The target is a bacterial DUF2383 domain-containing protein.

Target sequence: MATNVVSVLNDLVETSKDGEKGFRKAAEDAHDAQLKTLFLSRAEDCARGARELQDAVTALGGKPETGGSMSGALHRGWVDVKSAVTDRSDREILAECEKGEDVAKKRYHDALEKELPADVRAIVERQYQGVLQNHDRVRDLRDQYAAARH

Starting binder: GSEEMRRLLRAQKRILLRKEDKLGRAYDRYEAKHDETQEKKKAVDDADEVDEEAVAEVERLQAQVREMAADWFAEYKKLLAEGLENKRLTAQL

Structure prediction before any mutation:
């Protein structure tokens, strides 16, 4: 069974583009300035990760994916509606970011279970470690942000 | 007067919250159908032989998923506009 490496990488490009868009939305919605800065920084990390994966796809002779998923677009729309009808707390925003990181963790883990060229694997492994670290940081911040904001 | 308007806007907000919840449940149904479709597409793509019936089923499910998304966005647009207007009017009071 041959692994379609281009397909695996493009799934991760899509995941990274959803992450970029999700964190930019979180930055727009966050109340605390330090969270806005953190979320914008994470969005830029996602964008950089997507470009790195896109470059790898091109090097393999494939056509790189350029956008996020339809599912991500619907989710971000639902977040817009929630924000229009309720006043979402920074803790709720962090919780949604953590759920997005859970999806990314699974996508990267599944990709690493496939047979990948060594240089491609190194890229994906490094990005996976970044997702794990970001997930843990987002979770810790969510716990720090109790129901009442300080 | 202003107290009557505040009461009406709060009543409207409660209705909007129920509609938001319904939109969330519709998103869950979309996501479940999307995941089912992706699993079947993966099975078709991984198969050694072309199964024309399975390909046709994936195409039908993909069309169904696109229609569910379009219906969802139509309702989203309406609810977003109503929610933003309610918030705007409430802030004016």
């Amino acid at each position: 069974m041959a692994t379609n490496v281009v397909s695996v990488l493009n799934d991760l490009v899509e995941t990274s583009k959803d992450g970029e868009k999700g964190f930019r939305k979180a930055a727009e919605d966050a109340h605390d300035a330090q969270l806005k800065t953190l979320f914008l920084s994470r969005a830029e990390d996602c964008a950089r990760g997507a470009r790195e994966l896109q470059d790898a796809v091109t090097a393999l002779g494939g056509k790189p994916e350029t956008g996020g998923s339809m599912s991500g677009a619907l989710h971000r729309g639902w977040v817009d509606v929630k924000s229009a009808v309720t006043d979402r707390s920074d803790r709720e925003i962090l919780a949604e970011c953590e759920k997005g990181e859970d999806v990314a963790k699974k996508r990267y883990h599944d990709a690493l279970e496939k047979e990948l060229p060594a240089d491609v694997r190194a890229i994906v492994e490094r990005q996976y470690q970044g997702v794990l670290q970001n997930h843990d940081r987002v979770r810790d911040l969510r716990d720090q942000y109790a129901a009442a904001r300080h | 007067g202003s107290e009557e308007m505040r009461r009406l806007l709060r009543a409207q907000k409660r209705i909007l919250l129920r509609k938001e919840d319904k939109l969330g449940r519709a998103y869950d149904r979309y996501e479940a159908k999307h995941d089912e479709t992706q699993e079947k597409k993966k099975a078709v793509d991984d198969a050694d032989e072309v199964d024309e019936e399975a390909v046709a089923e994936v195409e039908r499910l993909q069309a169904q998923v696109r229609e569910m998304a379009a219906d969802w966005f139509a309702e989203y647009k309406k609810l977003l506009a109503e929610g933003l207007e309610n918030k705007r009017l409430t802030a004016q009071l």

Every structure and outcome here is a computed prediction, with no affinity measurement behind it.

## Trial 1: Positions 20 and 69

Glu20Met with Ala69Glu is computed to be favorable. On the binder's first helix, Met20 gives up glutamate's hydrogen bond to target Trp78 and lies against that ring instead, keeping Val81 and Lys82 and reaching Val85 and Thr86. A flexible, nonpolar chain plausibly suits this largely greasy patch. On the second helix, Glu69 touches target Met70 and Leu74, as alanine did. Neither mutation is tested alone, and both carry forward.

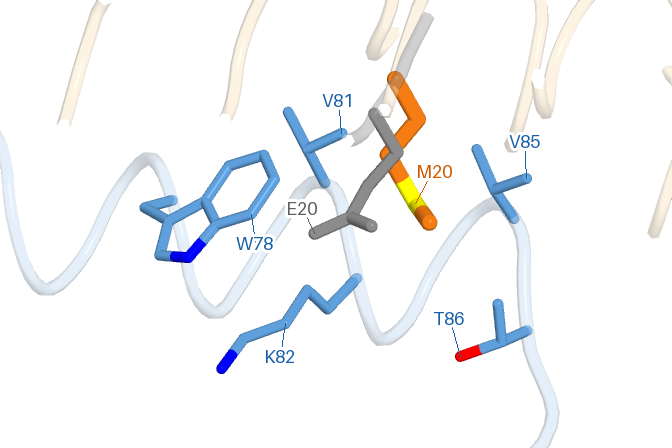
Glu20Met beside target Trp78, Val81, Lys82, Val85 and Thr86, with the old side chain gray, the new one orange and target residues blue. In every panel, a dashed line is a polar contact in that particular model; the text counts only contacts that most of the models share.

## Trial 2: Positions 33, 73 and 76

Lys33Phe, Phe73Met and Tyr76Phe together rank far lower, and the complex has no reliable predicted arrangement. Previously, binder Lys33 had no lasting contact, Phe73 covered target Met70, Ala73 and Leu74, and Tyr76 hydrogen-bonded to target Asp80. With no new contacts to inspect, the cause stays open.

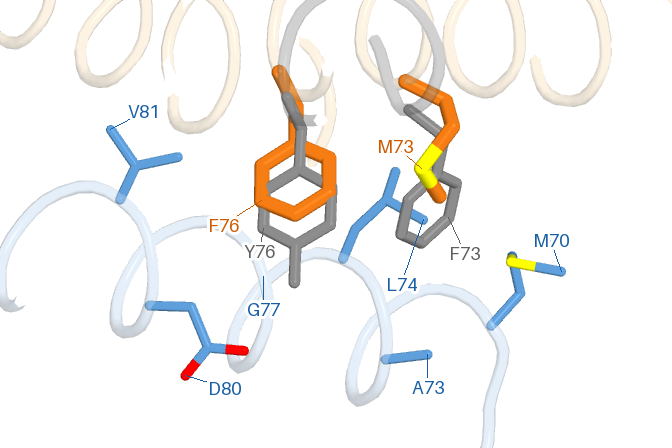
Tyr76Phe and Phe73Met with target Met70, Ala73, Leu74, Gly77, Asp80 and Val81.

## Trial 3: Positions 16 and 87

Leu16Val and Lys87Asp are predicted to diminish binding. The shorter Val16 only grazes target Val85. Binder Lys87 had hydrogen-bonded to the target backbone at Ser83 and Thr86 and formed a salt bridge with the target's Asp87. Aspartate keeps none of this, probably because it cannot donate those bonds and shares its former partner's charge.

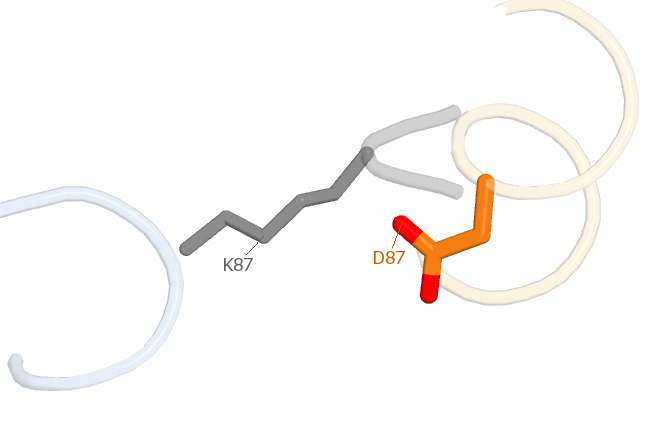
Lys87Asp, with the old binder laid onto the new pose and no target residue near enough to draw.

## Trial 4: Positions 72, 73 and 76

With Trp72Leu, Phe73Met and Tyr76Phe, the modelled interaction gets stronger. Leu72 and Met73 retreat to touching only target Leu74. Phe76 loses the hydrogen bond to target Asp80 but adds Leu74 and Trp78, both touched by the old tryptophan, to its contacts with Gly77 and Val81.

Shrinking residue 72 may let Phe76 settle over the target's glycine, where the missing side chain leaves room. Trial 2 shared the mutations at 73 and 76, so its result may reflect Lys33Phe or the retained Trp72. The new trio joins the best design so far.

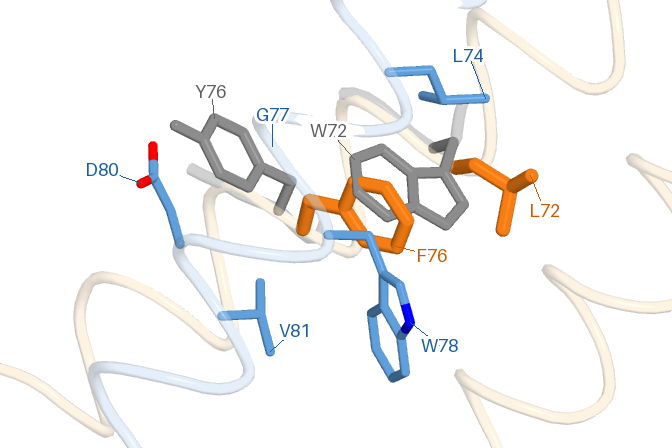
Tyr76Phe and Trp72Leu with target Leu74, Gly77, Trp78, Asp80 and Val81.

## Trial 5: Positions 13 and 69

The pair Lys13Arg and Glu69Lys underperforms in silico. Arg13 turns a glancing contact into a hydrogen bond with the backbone of target Val85 and a salt bridge with target Asp87. Lys69 keeps target Met70 and Leu74, while binder His34 leaves target Ser71. The charge reversal may matter, but these contacts do not explain the decline.

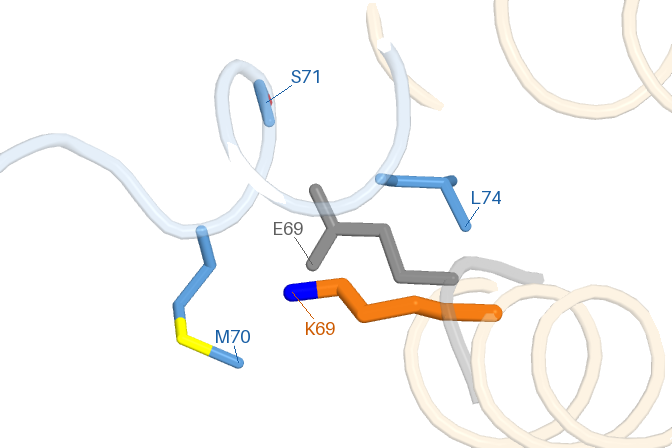
Glu69Lys beside target Met70, Ser71 and Leu74.

## Trial 6: Positions 23, 69 and 73

Leu23Tyr, Glu69Leu and Met73Tyr are computed to be strongly unfavorable, leaving the binder's placement uncertain. Leu23 had rested on target Trp78, and the other two on target Leu74. The bulkier tyrosines might crowd the interface, though no structure confirms it.

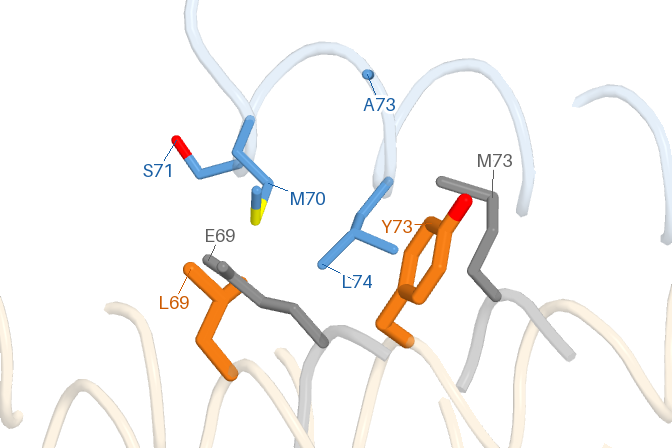
Glu69Leu and Met73Tyr with target Met70, Ser71, Ala73 and Leu74.

## Trial 7: Positions 22 and 86

Lys22Arg and Asn86His leave the ranking essentially unchanged. Neither binder position holds on to the target before or after, which probably explains the indifference. The best design so far remains that of trial 4.

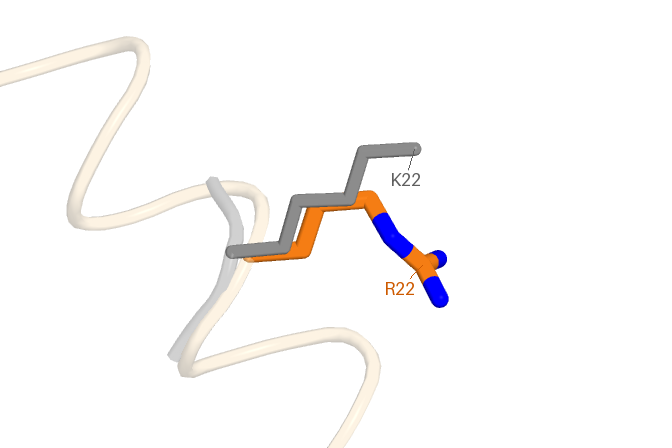
Lys22Arg, with no target residue close enough to show.

## Trial 8: Positions 13, 76 and 80

Lys13Arg, Phe76Leu and Leu80Ala are computed to be about neutral and are not kept. Leu76 reaches the same target residues as phenylalanine, suggesting that an aromatic ring is optional here. Ala80 still touches target Asp80 and Val81. Arg13 merely brushes target Val85 and Thr86, so its polar bonds in trial 5 are not dependable.

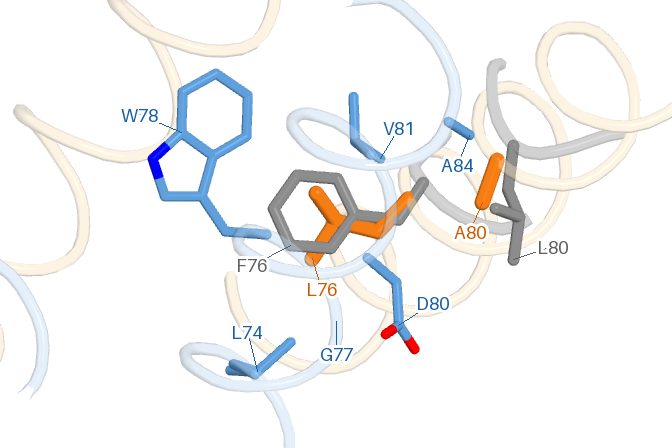
Phe76Leu and Leu80Ala with target Leu74, Gly77, Trp78, Asp80, Val81 and Ala84.

## Trial 9: Positions 69 and 73

Predicted binding holds steady with Glu69Gln and Met73Phe, which are set aside. Gln69 keeps glutamate's contacts, so a negative charge seems unnecessary. Phe73 regains target Met70 and Ala73 alongside Leu74, yet the wider coverage brings no net benefit.

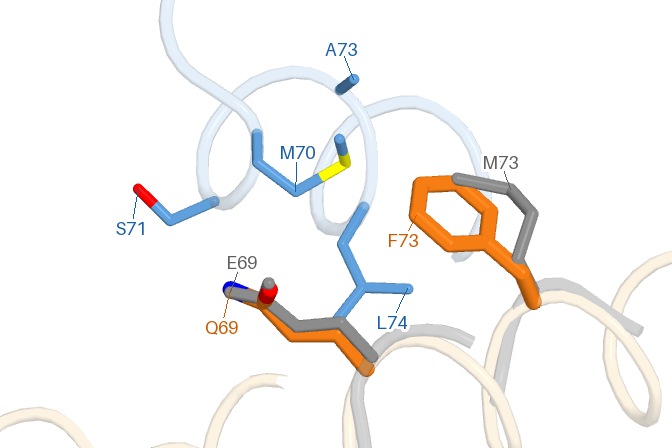
Glu69Gln and Met73Phe with target Met70, Ser71, Ala73 and Leu74.

## Trial 10: Positions 27, 83 and 87

The modelled interaction gets weaker with Tyr27Leu, Gly83Tyr and Lys87Leu. Leu27 keeps target Leu74 and Trp78 but loses His75. Tyr83 settles against target Ala84 and Val85, which glycine hardly reached. Leu87 cannot make lysine's backbone hydrogen bonds or salt bridge, a loss that echoes trial 3 and may outweigh the added packing.

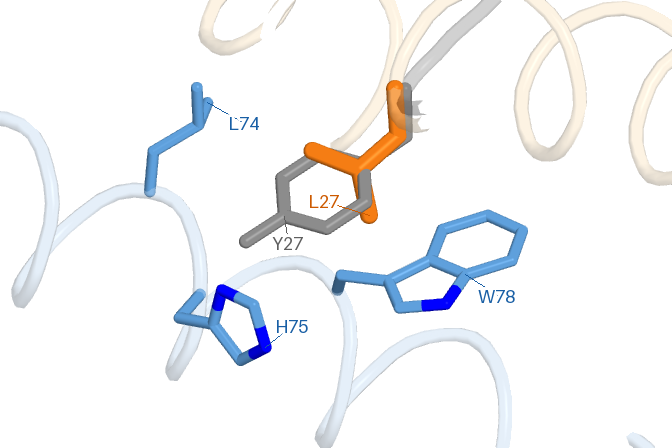
Tyr27Leu beside target Leu74, His75 and Trp78.

## Trial 11: Positions 20 and 84

Met20Lys and Leu84Lys perform on a par with the best design so far in silico, without replacing it. Lys20 retains target Trp78, Lys82, Val85 and Thr86, presumably because its long carbon chain can stand in for methionine. Lys84 loosens the contact with target Ala84 at no evident cost.

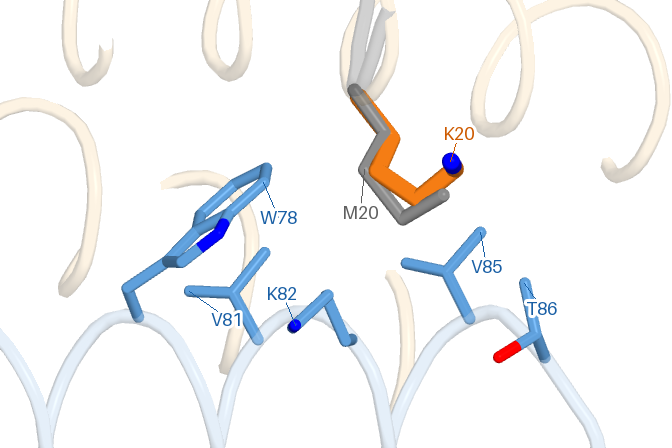
Met20Lys with target Trp78, Val81, Lys82, Val85 and Thr86.

## Trial 12: Positions 46 and 69

Asp46Glu with Glu69Trp ranks about level and is not adopted. Glu46 loses aspartate's salt bridge to target Lys114. Trp69 adds a hydrogen bond to the backbone of target Met70 while still touching Met70 and Leu74. The effects may cancel, or both may be small.

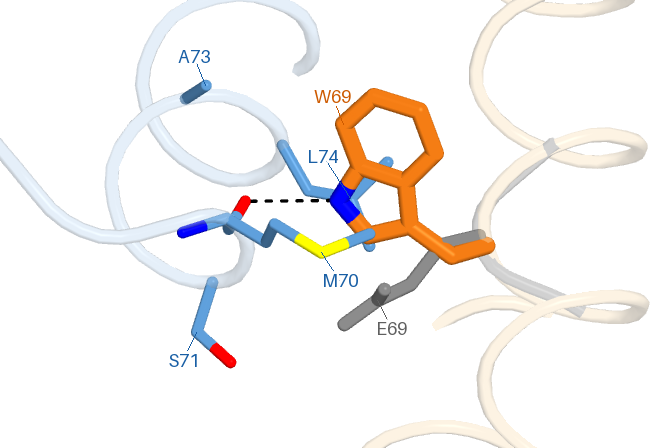
Glu69Trp beside target Met70, Ser71, Ala73 and Leu74.

## Trial 13: Positions 39, 76 and 80

Glu39Leu, Phe76Lys and Leu80Phe are predicted to diminish binding sharply. Leu39 forfeits a salt bridge to target Lys106, while Phe80 extends to target Ala84. Lys76 keeps target Gly77 and Val81 but loses Leu74 and Trp78. Placing a charge in this nonpolar center is a likely cost, although it is not isolated.

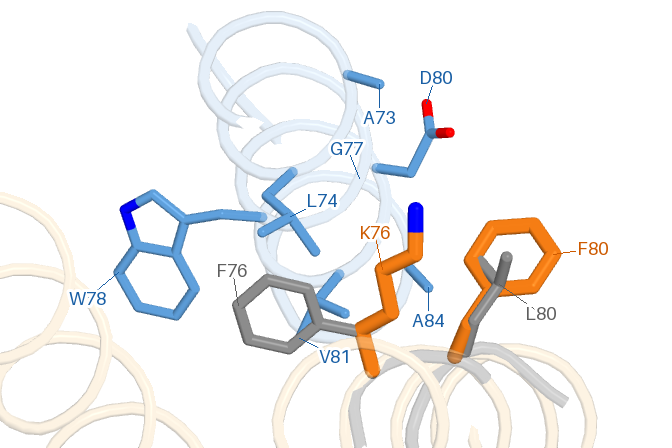
Phe76Lys and Leu80Phe with target Ala73, Leu74, Gly77, Trp78, Asp80, Val81 and Ala84.

## Trial 14: Positions 16, 76 and 83

Leu16Phe, Phe76Trp and Gly83Leu underperform badly in silico, and no trustworthy pose emerges. All enlarge a side chain. Binder residues 16 and 83 had only skimmed target Val85, whereas Phe76 sat against the target helix at Gly77. Tryptophan may be too large there, but that remains a guess.

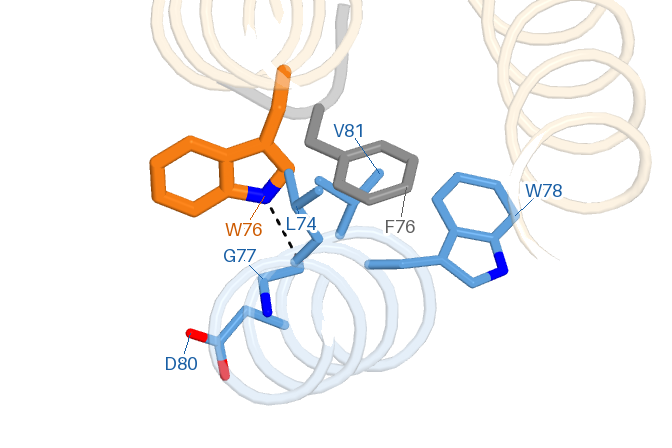
Phe76Trp with target Leu74, Gly77, Trp78, Asp80 and Val81.

## Trial 15: Positions 20 and 30

Met20Phe with Tyr30Phe ranks lower. Phe20 adds target Val81 to methionine's contacts, and Phe30 stays on target Leu74. Elsewhere, binder His34 loses target Ser71, and binder Lys87 loses its bonds to target Thr86 and Asp87. A rigid ring at 20 could be shifting the binder slightly.

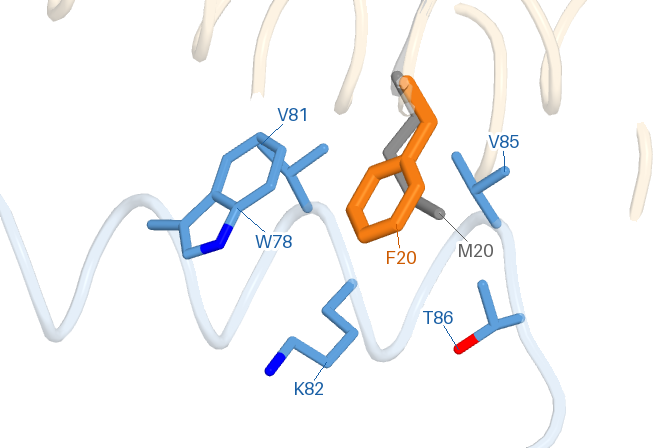
Met20Phe with target Trp78, Val81, Lys82, Val85 and Thr86.

## Trial 16: Positions 20, 30 and 73

Met20Tyr, Tyr30Phe and Met73Ile are computed to be unfavorable. Tyr20 and Phe30 preserve their predecessors' contacts, but Ile73 scarcely reaches target Leu74, and binder Glu69 comes away from target Met70 and Leu74. This trial and the previous one both combine a ring at 20 with removal of the Tyr30 hydroxyl, so either could be responsible.

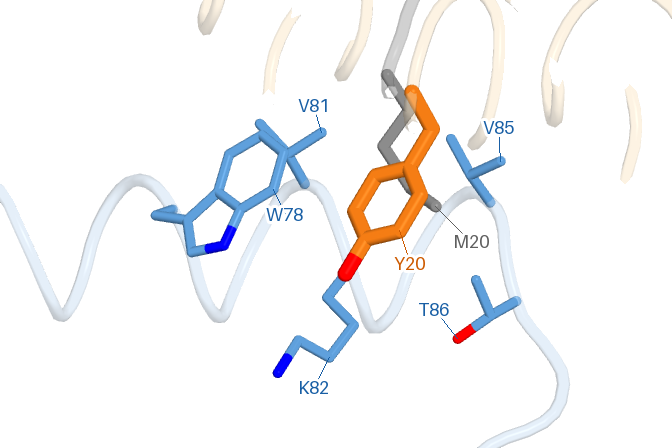
Met20Tyr with target Trp78, Val81, Lys82, Val85 and Thr86.

## Trial 17: Positions 27, 69 and 80

The modelled interaction barely changes with Tyr27Arg, Glu69Asp and Leu80Phe, and they are not retained. Arg27 loses target Leu74 but stays on Trp78 and hydrogen-bonds to His75, perhaps compensating. Asp69 keeps glutamate's contacts. Phe80 trades target Val81 for Ala84, and its tolerance here points toward the other mutations in trial 13.

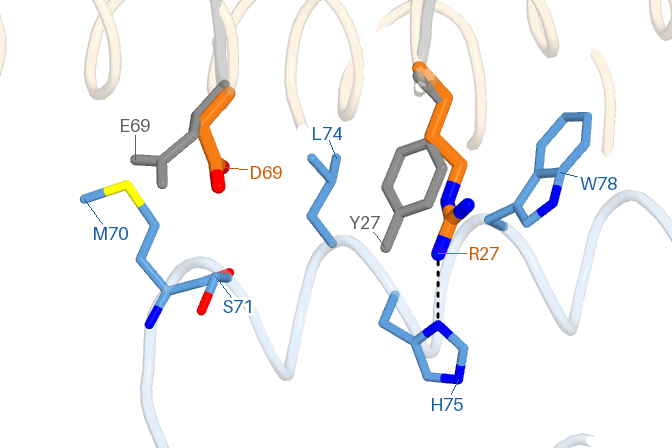
Tyr27Arg and Glu69Asp with target Met70, Ser71, Leu74, His75 and Trp78.

## What this target wants

The best design overall comes from trial 4. It carries Glu20Met, Ala69Glu, Trp72Leu, Phe73Met and Tyr76Phe, ranks far higher than the start and has a confidently predicted interface.

Final binder: GSEEMRRLLRAQKRILLRKMDKLGRAYDRYEAKHDETQEKKKAVDDADEVDEEAVAEVERLQAQVREMEADLMAEFKKLLAEGLENKRLTAQL

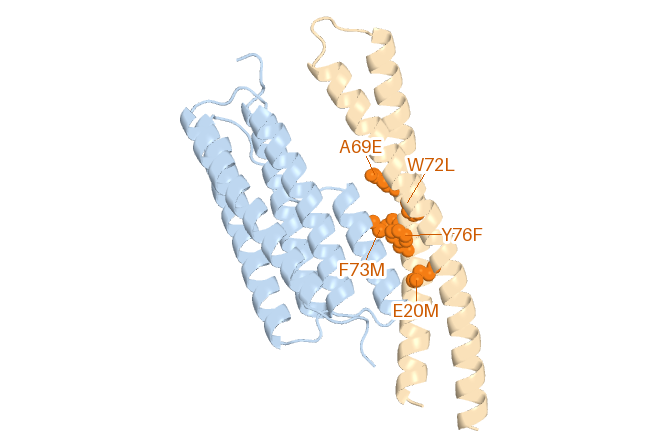
The whole final complex, with the target pale blue, the binder pale orange and the side chains that differ from the start as orange spheres.

The predictions favor nonpolar coverage of the target helix bearing Leu74, Gly77, Trp78, Val81 and Val85. Binder position 76 is central and suits phenylalanine or leucine, flanked by Leu72 and by methionine or phenylalanine at 73. On the binder's first helix, they favor a long, flexible chain at 20, leucine at 23, and tyrosine or arginine at 27, both of which reach target His75.

At the edge, the predictions favor keeping binder Lys87, which can bond to the target's backbone and its Asp87. Binder Glu31, Glu39, Lys42 and Asp46 add salt bridges to target Lys99, Lys106, Glu113 and Lys114, respectively, though their individual value is unresolved. Binder positions 69 and 80 accept a wide range of sizes.

Because mutations came in groups, the cautions are tentative. The predictions discourage lysine or tryptophan at binder position 76, replacing Lys87, and pairing an aromatic residue at 20 with Phe30. Enlarging several interface side chains at once also looks risky, and extra contacts alone do not ensure a higher rank.